The target is the BRCT domain of DNA ligase from Petrotoga mobilis: KLEGPLKGLVICQTGALSKMTRQEFAEYVESKGGTFSENVTKKTNILVVGENPGSKLDKAQSYGITIMSEEEFFDKYGES

The starting binder is a 118-residue nanobody (VHH): QVQLQESGGGLVQPGGSLRLSCAASGSSSSSNIMGWYRQVPGKERELVATIIGKHITYFADSARGRFTISRGNAKNTVYLQMNNLKPEDTAVYYCWSQISGYPGLGTWGQGTQVTVSS

A model of the two together, with the target as the first chain:
């Protein structure tokens, strides 16, 4: 049973993060109890936005999905 | 509880410029995510530009290269600078902001009319 601050959350990414690669971010999300999703769907809880984001941003807004910058996300859910 | 007020719209000739402003107010007026949509009558609202935090920006293809988006000093005001305007840019422009502390919610302004006509 996975535990952590992201338990129950489905997380997607757009743009490049400064702290880690997409693969590293997917592993981070899973290690903290969350589920990493390659695409934005209506089940997505958070879209994390890095540099040069793409069309997932528009889709997330249309579905009412929470959008966070990389900094905001790690401030809220990160450990360090 | 966040309220958005747009300003700066008007009538301008093709090739001209306008700067739209959006001021956020309310009991929790600080917002990390703000942006602009536009709507032509009979069509759906379309994204124009978004600013996230201080510097992360996104532009629709129709706006890229001609429009810029920025924040004021207090981060509760967002500007859309529109240059080289074309008749196709005629629309009602709406400010949008994600409400801090309420995941999945956003708020819209009342809209400001931009008309590009010779």

The site combines a loop around target Pro53, a helix bearing Leu57 and Gln61, a turn at Gly64 and Ile65, a strand through Ile67, and nearby Val49 and Glu72. All structures and binding outcomes here are computer predictions, not measurements. Numbering is sequential along each chain, not by an antibody scheme. Each mutant is built on and compared with the baseline, the best design so far. Initially this is the starting nanobody, which the model cannot place with confidence.

## Mutant 1

With p.Ile56Lys and p.Tyr58Leu in CDR2, the nanobody ranks worse. Neither version has a reliable pose, so contacts cannot explain the difference.

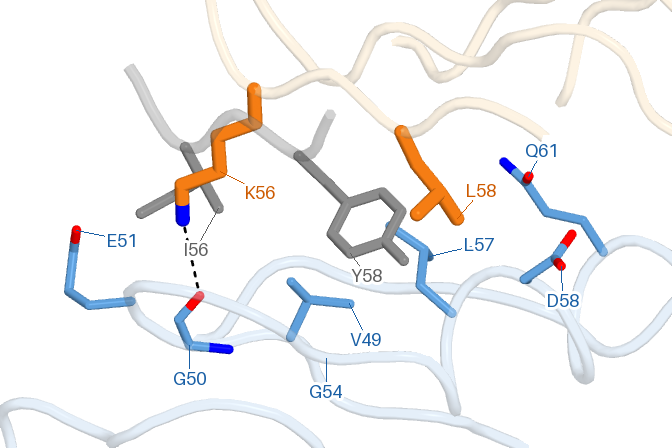
Replacements p.Ile56Lys and p.Tyr58Leu near target Val49, Leu57 and Asp58, with old side chains gray, new ones orange and target residues blue. Each close-up shows one of several predicted models, with close polar atoms joined by dashes; a bond that most other predictions lack is treated as absent in the text.

## Mutant 2

The CDR3 replacement p.Gln98Arg brings a large increase in predicted affinity. A defined pose emerges, in which Arg98 hydrogen-bonds to the backbone of target Ile65 and rests against target Ile67. Arginine probably suits this spot because its long stem can cover a hydrophobic residue while its tip donates to a carbonyl. This mutant becomes the baseline.

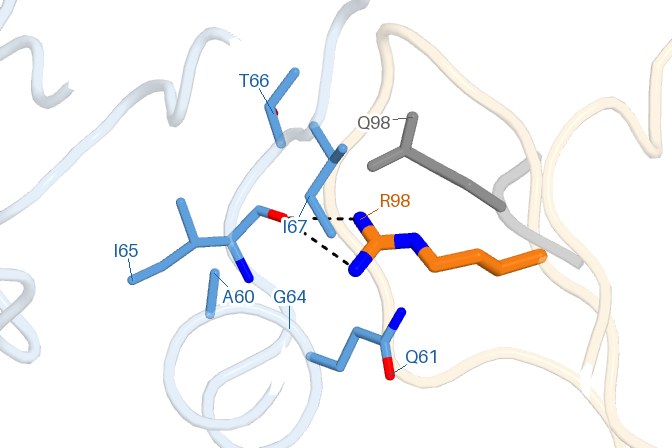
Replacement p.Gln98Arg with target Gly64, Ile65 and Ile67.

## Mutant 3

The calculation disfavors p.Leu105Pro in CDR3. Leu105 lies against target Gly64, whereas proline makes no lasting contact. Arg98 now touches that glycine, but binder Tyr58 loses its contact with target Asp58. Proline's rigid ring may distort the loop, and the replacement is dropped.

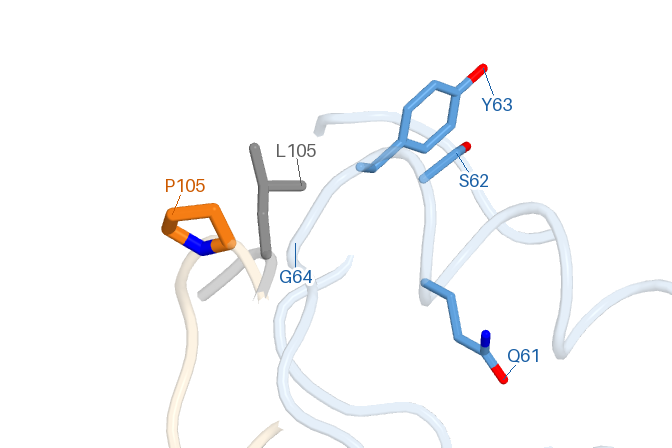
Replacement p.Leu105Pro near target Gln61 and Gly64.

## Mutant 4

Combining p.Ile56Trp in CDR2 with p.Gly104Ser in CDR3 makes the nanobody far less likely to bind, by the model. In the baseline, Ile56 meets target Pro53, and Gly104 forms a main-chain hydrogen bond with target Gly64. The mutant cannot be placed reliably, and added bulk at either position could be responsible.

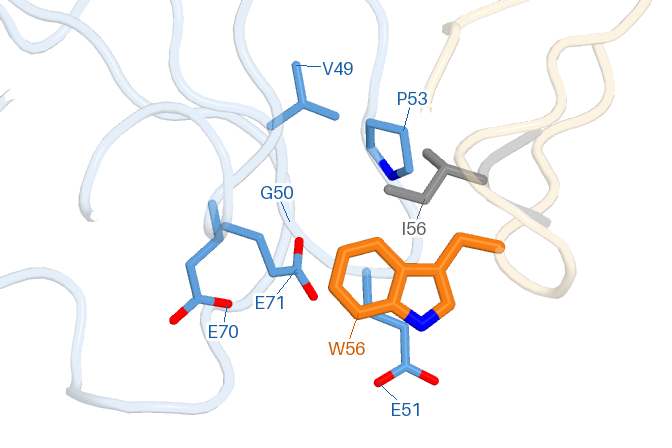
Replacement p.Ile56Trp near target Val49, Glu51 and Pro53.

## Mutant 5

In CDR1, p.Asn32Asp and p.Ile33Leu are together predicted to destabilize the complex greatly. Asn32 donates a hydrogen bond to target Glu72 and Ile33 contacts target Ile67, but no dependable pose survives the change. Aspartate would put a negative charge beside the glutamate, a plausible cause that this pair does not isolate.

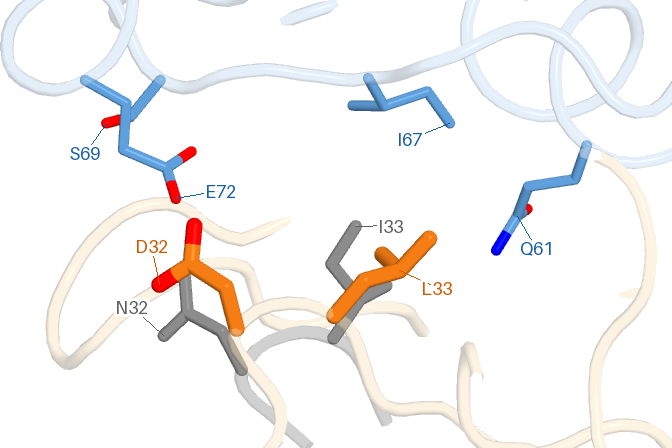
Replacements p.Asn32Asp and p.Ile33Leu with target Ile67 and Glu72.

## Mutant 6

Predicted affinity increases with p.Lys54Arg in CDR2 and p.Ile99Glu in CDR3. Neither position touches the target consistently before or after, so the contacts leave the gain unexplained. Both replacements join Arg98 in the baseline.

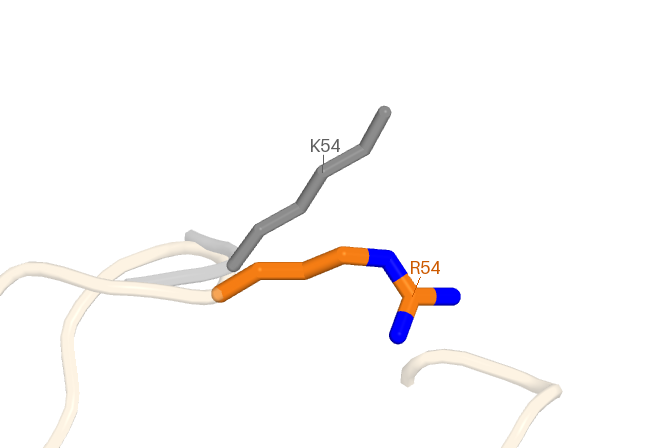
Replacement p.Lys54Arg, with no target residue close enough to be drawn.

## Mutant 7

The CDR2 pair p.Thr50Val and p.Ile52Pro ranks worse. Valine loses the contact that Thr50 makes with target Leu57, while Pro52, like isoleucine, still meets target Val49 and Leu57. New hydrogen bonds, from binder Tyr37 to target Gln61 and from binder Ser100 to the target Ile67 backbone, do not compensate. Either the missing hydroxyl or a stiffer backbone may be the cost.

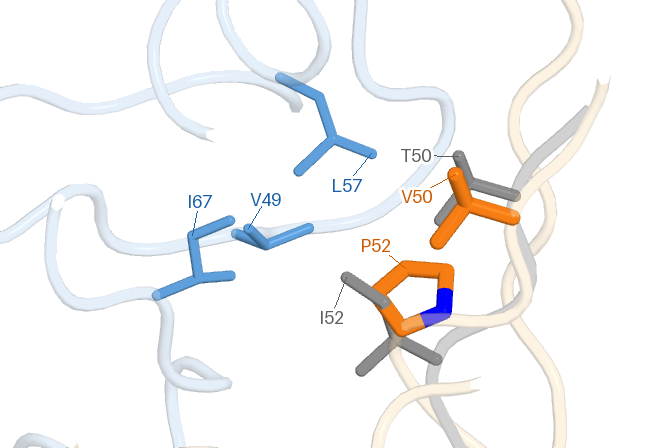
Replacements p.Thr50Val and p.Ile52Pro with target Val49, Leu57 and Ile67.

## Mutant 8

Introducing p.Pro103Ser and p.Gly104Ser into CDR3 sharply decreases predicted affinity. Pro103 only grazes target residues 64 to 66, whereas Ser103 hydrogen-bonds to target Gly64 and Thr66. Ser104 keeps the main-chain bond to that glycine, and binder Tyr37 gains a bond to target Gln61. These contacts do not account for the decline; proline and glycine may instead help set the loop's shape.

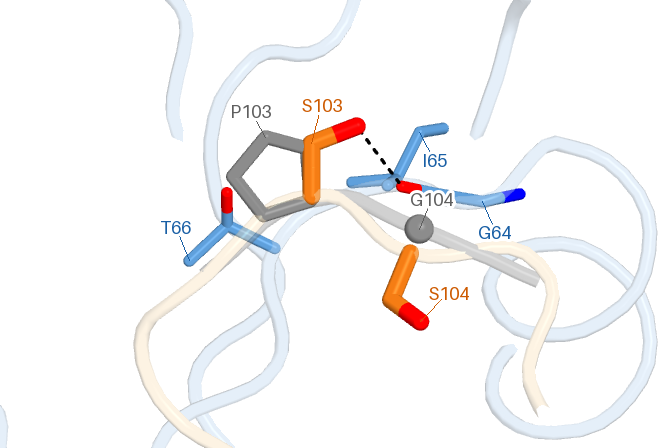
Replacements p.Pro103Ser and p.Gly104Ser beside target Gly64, Ile65 and Thr66.

## Mutant 9

A mutant carrying p.Gly101Asp and p.Leu105Gln in CDR3 is strongly disfavored by the calculation. In the baseline, Gly101 pairs backbone to backbone with target Ile67, while Leu105 covers target Gly64 and bonds through its main chain to target Gln61. The pose becomes uncertain, perhaps through crowding at 101 or lost hydrophobic contact at 105.

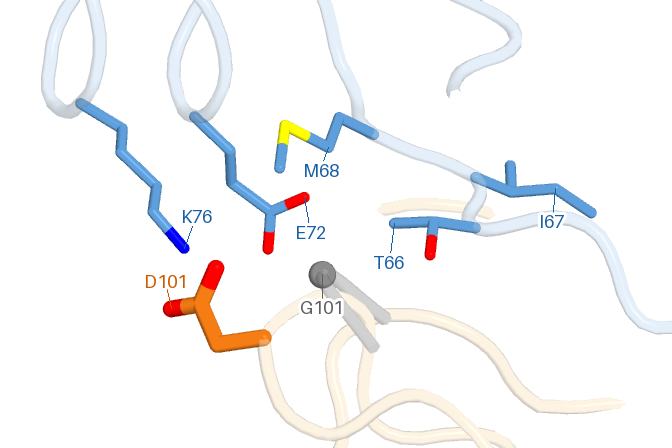
Replacement p.Gly101Asp near target Thr66, Ile67 and Glu72.

## Mutant 10

With p.Pro103Trp and p.Leu105Ser in CDR3, the design ranks far worse. A bulky ring replaces a proline that only brushes the target, and a small polar group replaces the leucine over target Gly64. The model finds no convincing pose, and the two effects cannot be separated.

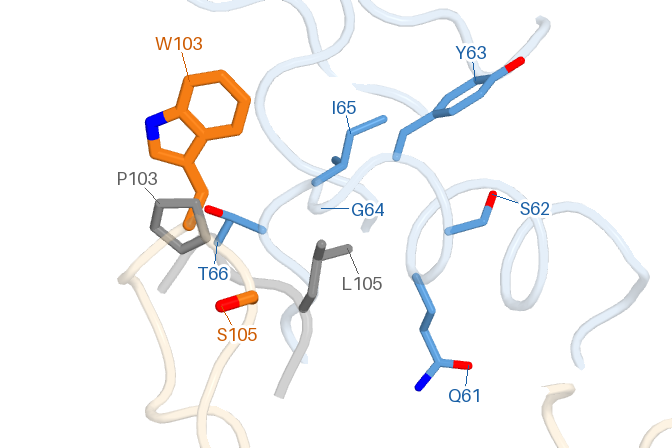
Replacements p.Pro103Trp and p.Leu105Ser near target Gln61, Gly64 and Thr66.

## Mutant 11

Binding is much less likely, by the model, with p.Ile56Val in CDR2 and p.Ser100Gly in CDR3. Valine shortens the side chain that reaches target Pro53, and glycine removes the hydroxyl available to bond with target Glu72. Either small deletion might explain why the pose is no longer well defined.

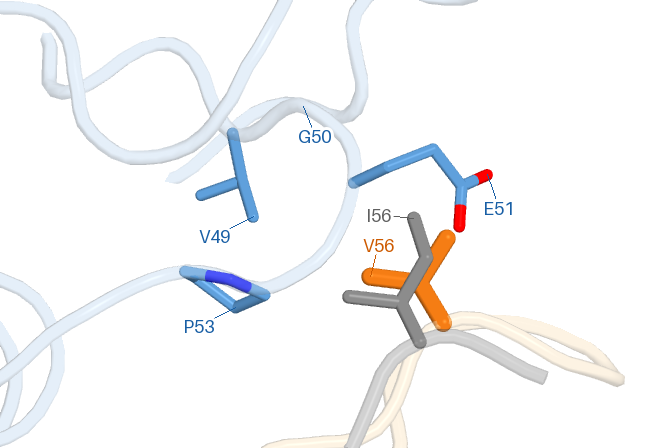
Replacement p.Ile56Val near target Val49 and Pro53.

## Mutant 12

On its own, p.Ile56Pro in CDR2 causes a large decrease in predicted affinity. The position loses its contact with target Pro53. Binder Ile52 also leaves target Leu57, and binder Tyr58 leaves target Pro53 and Gly54. The Tyr37 and Ser100 hydrogen bonds of mutant 7 reappear without rescuing the design. Ile56 thus seems to help seat its CDR2 neighbors as well as making a contact itself.

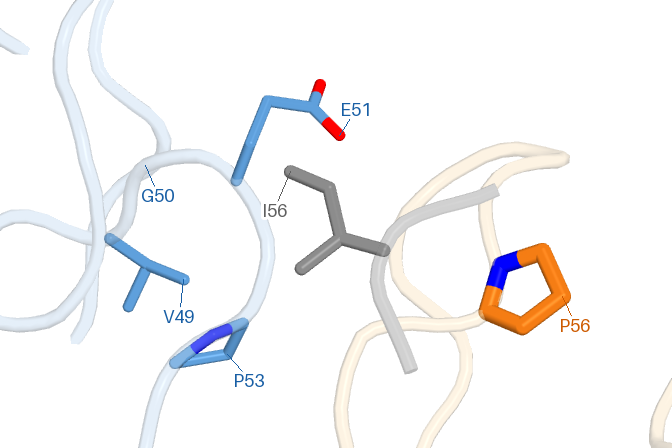
Replacement p.Ile56Pro near target Val49, Gly50 and Pro53.

## Mutant 13

The calculation favors p.Ser28Ile with p.Ser31Ala in CDR1. Neither serine holds a steady contact; Ile28 makes none either, and Ala31 just reaches target Glu72. Elsewhere, target Gln61 gains a hydrogen bond from binder Tyr37 and packing from binder Thr50, while binder Leu105 slips off target Gly64. The benefit may be indirect and cannot be assigned to one replacement. Both enter the baseline.

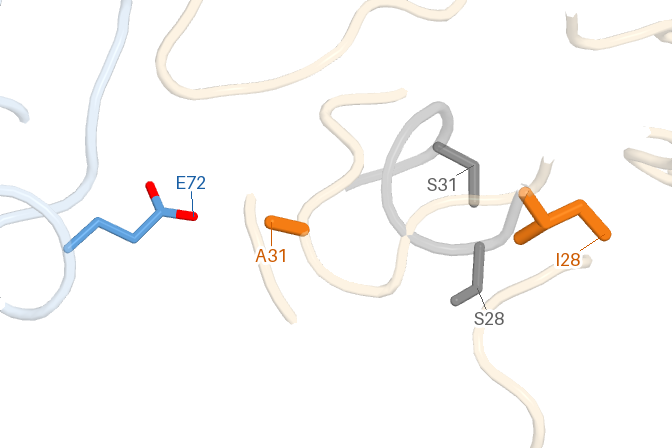
Replacements p.Ser28Ile and p.Ser31Ala with target Glu72, the old binder laid onto the new pose.

## Mutant 14

Two reversions, p.Ile28Ser in CDR1 and p.Arg98Gln in CDR3, are predicted to destabilize the complex severely. Position 28 stays off the target, and Gln98 retains the hydrogen bond to the target Ile65 backbone, though binder Thr50 stops packing against target Gln61. Together with mutant 2, this suggests that arginine supplies more than that bond, perhaps through reach or charge. The loss of Ile28 may also contribute.

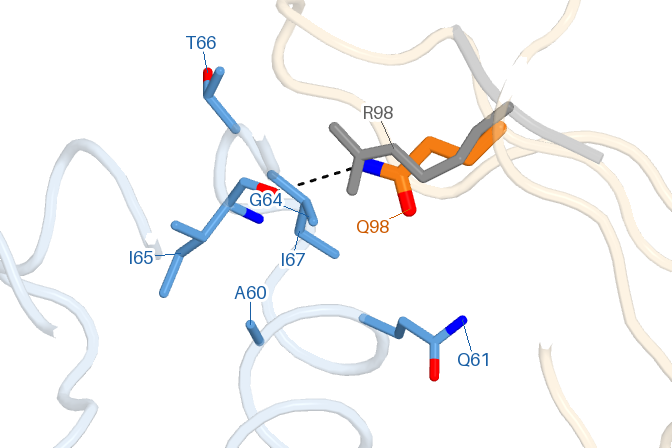
Replacement p.Arg98Gln with target Gln61, Ile65 and Ile67.

## Mutant 15

Tested alone, p.Ile33Leu in CDR1 ranks worse. Leucine still contacts target Ile67, but binder Ile52 loses target Leu57, while binder Ser100 gains a bond to the target Ile67 backbone. Different branching apparently shifts the neighboring packing. The penalty is milder than in mutant 5, hinting that Asp32 added to that loss, although the baselines differ.

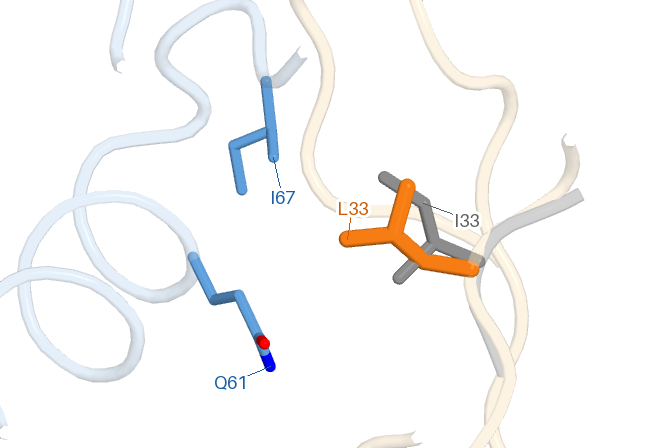
Replacement p.Ile33Leu with target Gln61 and Ile67.

## Mutant 16

Predicted affinity decreases steeply with p.Tyr58Asn in CDR2. Tyr58 spreads across target Pro53, Gly54, Ser55 and Leu57, where the loop enters the helix. Asparagine probably cannot cover so broad a surface, and the model no longer settles on a pose.

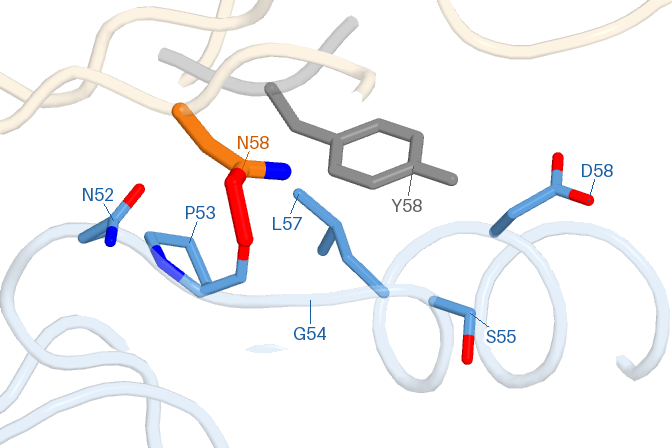
Replacement p.Tyr58Asn with target Pro53, Gly54, Ser55 and Leu57.

## Mutant 17

The combination of p.Thr50Ser in CDR2 and p.Tyr102Leu in CDR3 is less likely to bind, by the model. Ser50 keeps threonine's hydrogen bond to target Gln61 but loses its packing against that residue and target Leu57. Position 102 only skims target Thr66 in either form. With mutant 7, this suggests that both the methyl and hydroxyl of Thr50 are useful, though neither mutant changes it alone.

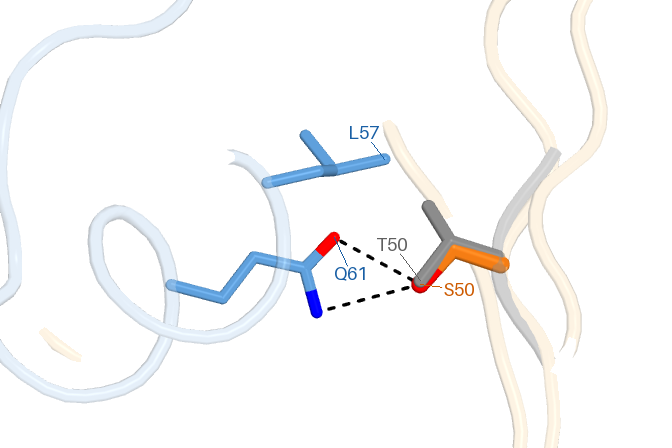
Replacement p.Thr50Ser with target Leu57 and Gln61.

## Mutant 18

The CDR3 replacements p.Gly101Thr and p.Gly104Gln rank far worse. The two glycines form main-chain hydrogen bonds with target Ile67 and Gly64, respectively, and without them the placement is unreliable. Side chains here may obstruct the close approach or disfavor the loop conformation.

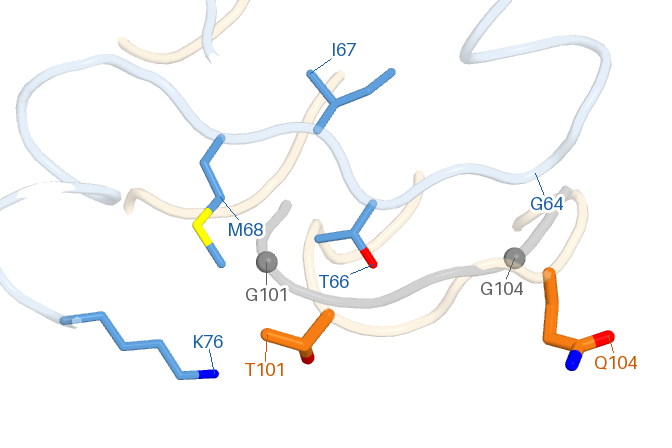
Replacements p.Gly101Thr and p.Gly104Gln near target Gly64, Thr66 and Ile67.

## Mutant 19

The calculation heavily disfavors p.Tyr58Ser in CDR2. Serine offers a hydroxyl but no ring to lie over target Pro53, Gly54, Ser55 and Leu57, and no trustworthy pose results. As with asparagine, lost surface is the likely reason.

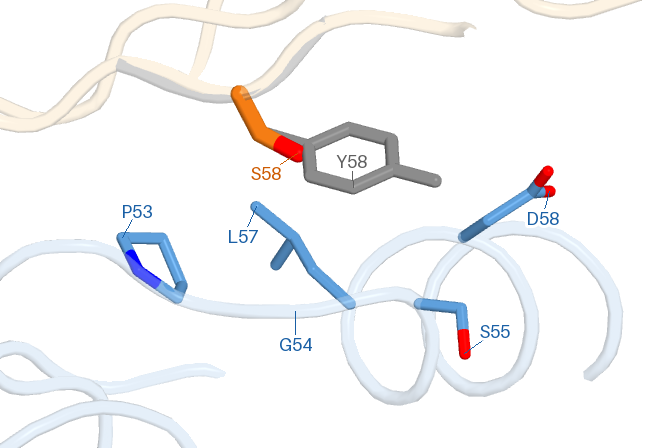
Replacement p.Tyr58Ser near target Pro53, Gly54 and Leu57, the mutant laid onto the earlier design's pose.

## The best design

Mutant 13 is the best overall, carrying p.Ser28Ile, p.Ser31Ala, p.Lys54Arg, p.Gln98Arg and p.Ile99Glu. It ranks far better than the start, and its interface is predicted with confidence.

Its sequence is: QVQLQESGGGLVQPGGSLRLSCAASGSISSANIMGWYRQVPGKERELVATIIGRHITYFADSARGRFTISRGNAKNTVYLQMNNLKPEDTAVYYCWSRESGYPGLGTWGQGTQVTVSS

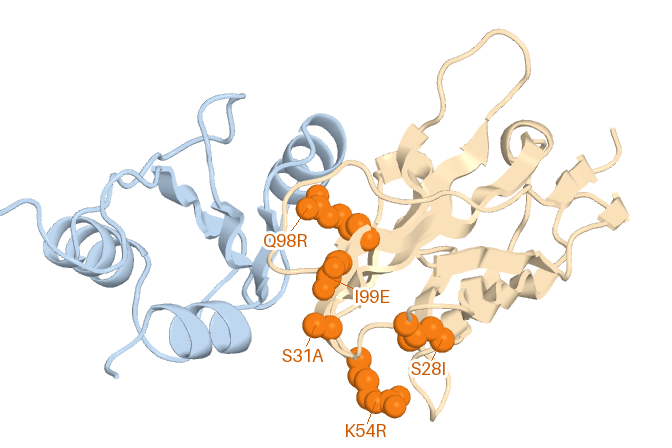
The whole final complex, with the target pale blue, the binder pale orange and side chains that differ from the start as orange spheres.

## What the target wants

Along the target's turn and strand, the predictions favor a CDR3 with arginine at 98, bonded to the target Ile65 backbone. This is the only gain traced to a single replacement. They also favor glycines at 101 and 104, paired with the main chain of target Ile67 and Gly64, and Ser100 bonded to target Glu72, although these positions were changed only in pairs.

Over target Val49, Pro53, Leu57 and Ile67, the predictions favor closely fitted hydrophobic side chains: binder Ile33, Ile52, Ile56 and the broad ring of Tyr58. Target Gln61 accommodates mixed chemistry, with hydrogen bonds from binder Thr50 and Tyr37 and packing from Thr50 and Trp96. Binder framework residue Leu47 lies against target Asp58.

The calculations argue against small polar residues at binder position 58, proline at 56 or 105, and even leucine at 33. More tentatively, they disfavor side chains at 101 and 104, replacement of Pro103, and an acid facing target Glu72. Extra hydrogen bonds alone are a poor guide, since several mutants gain them and still rank worse.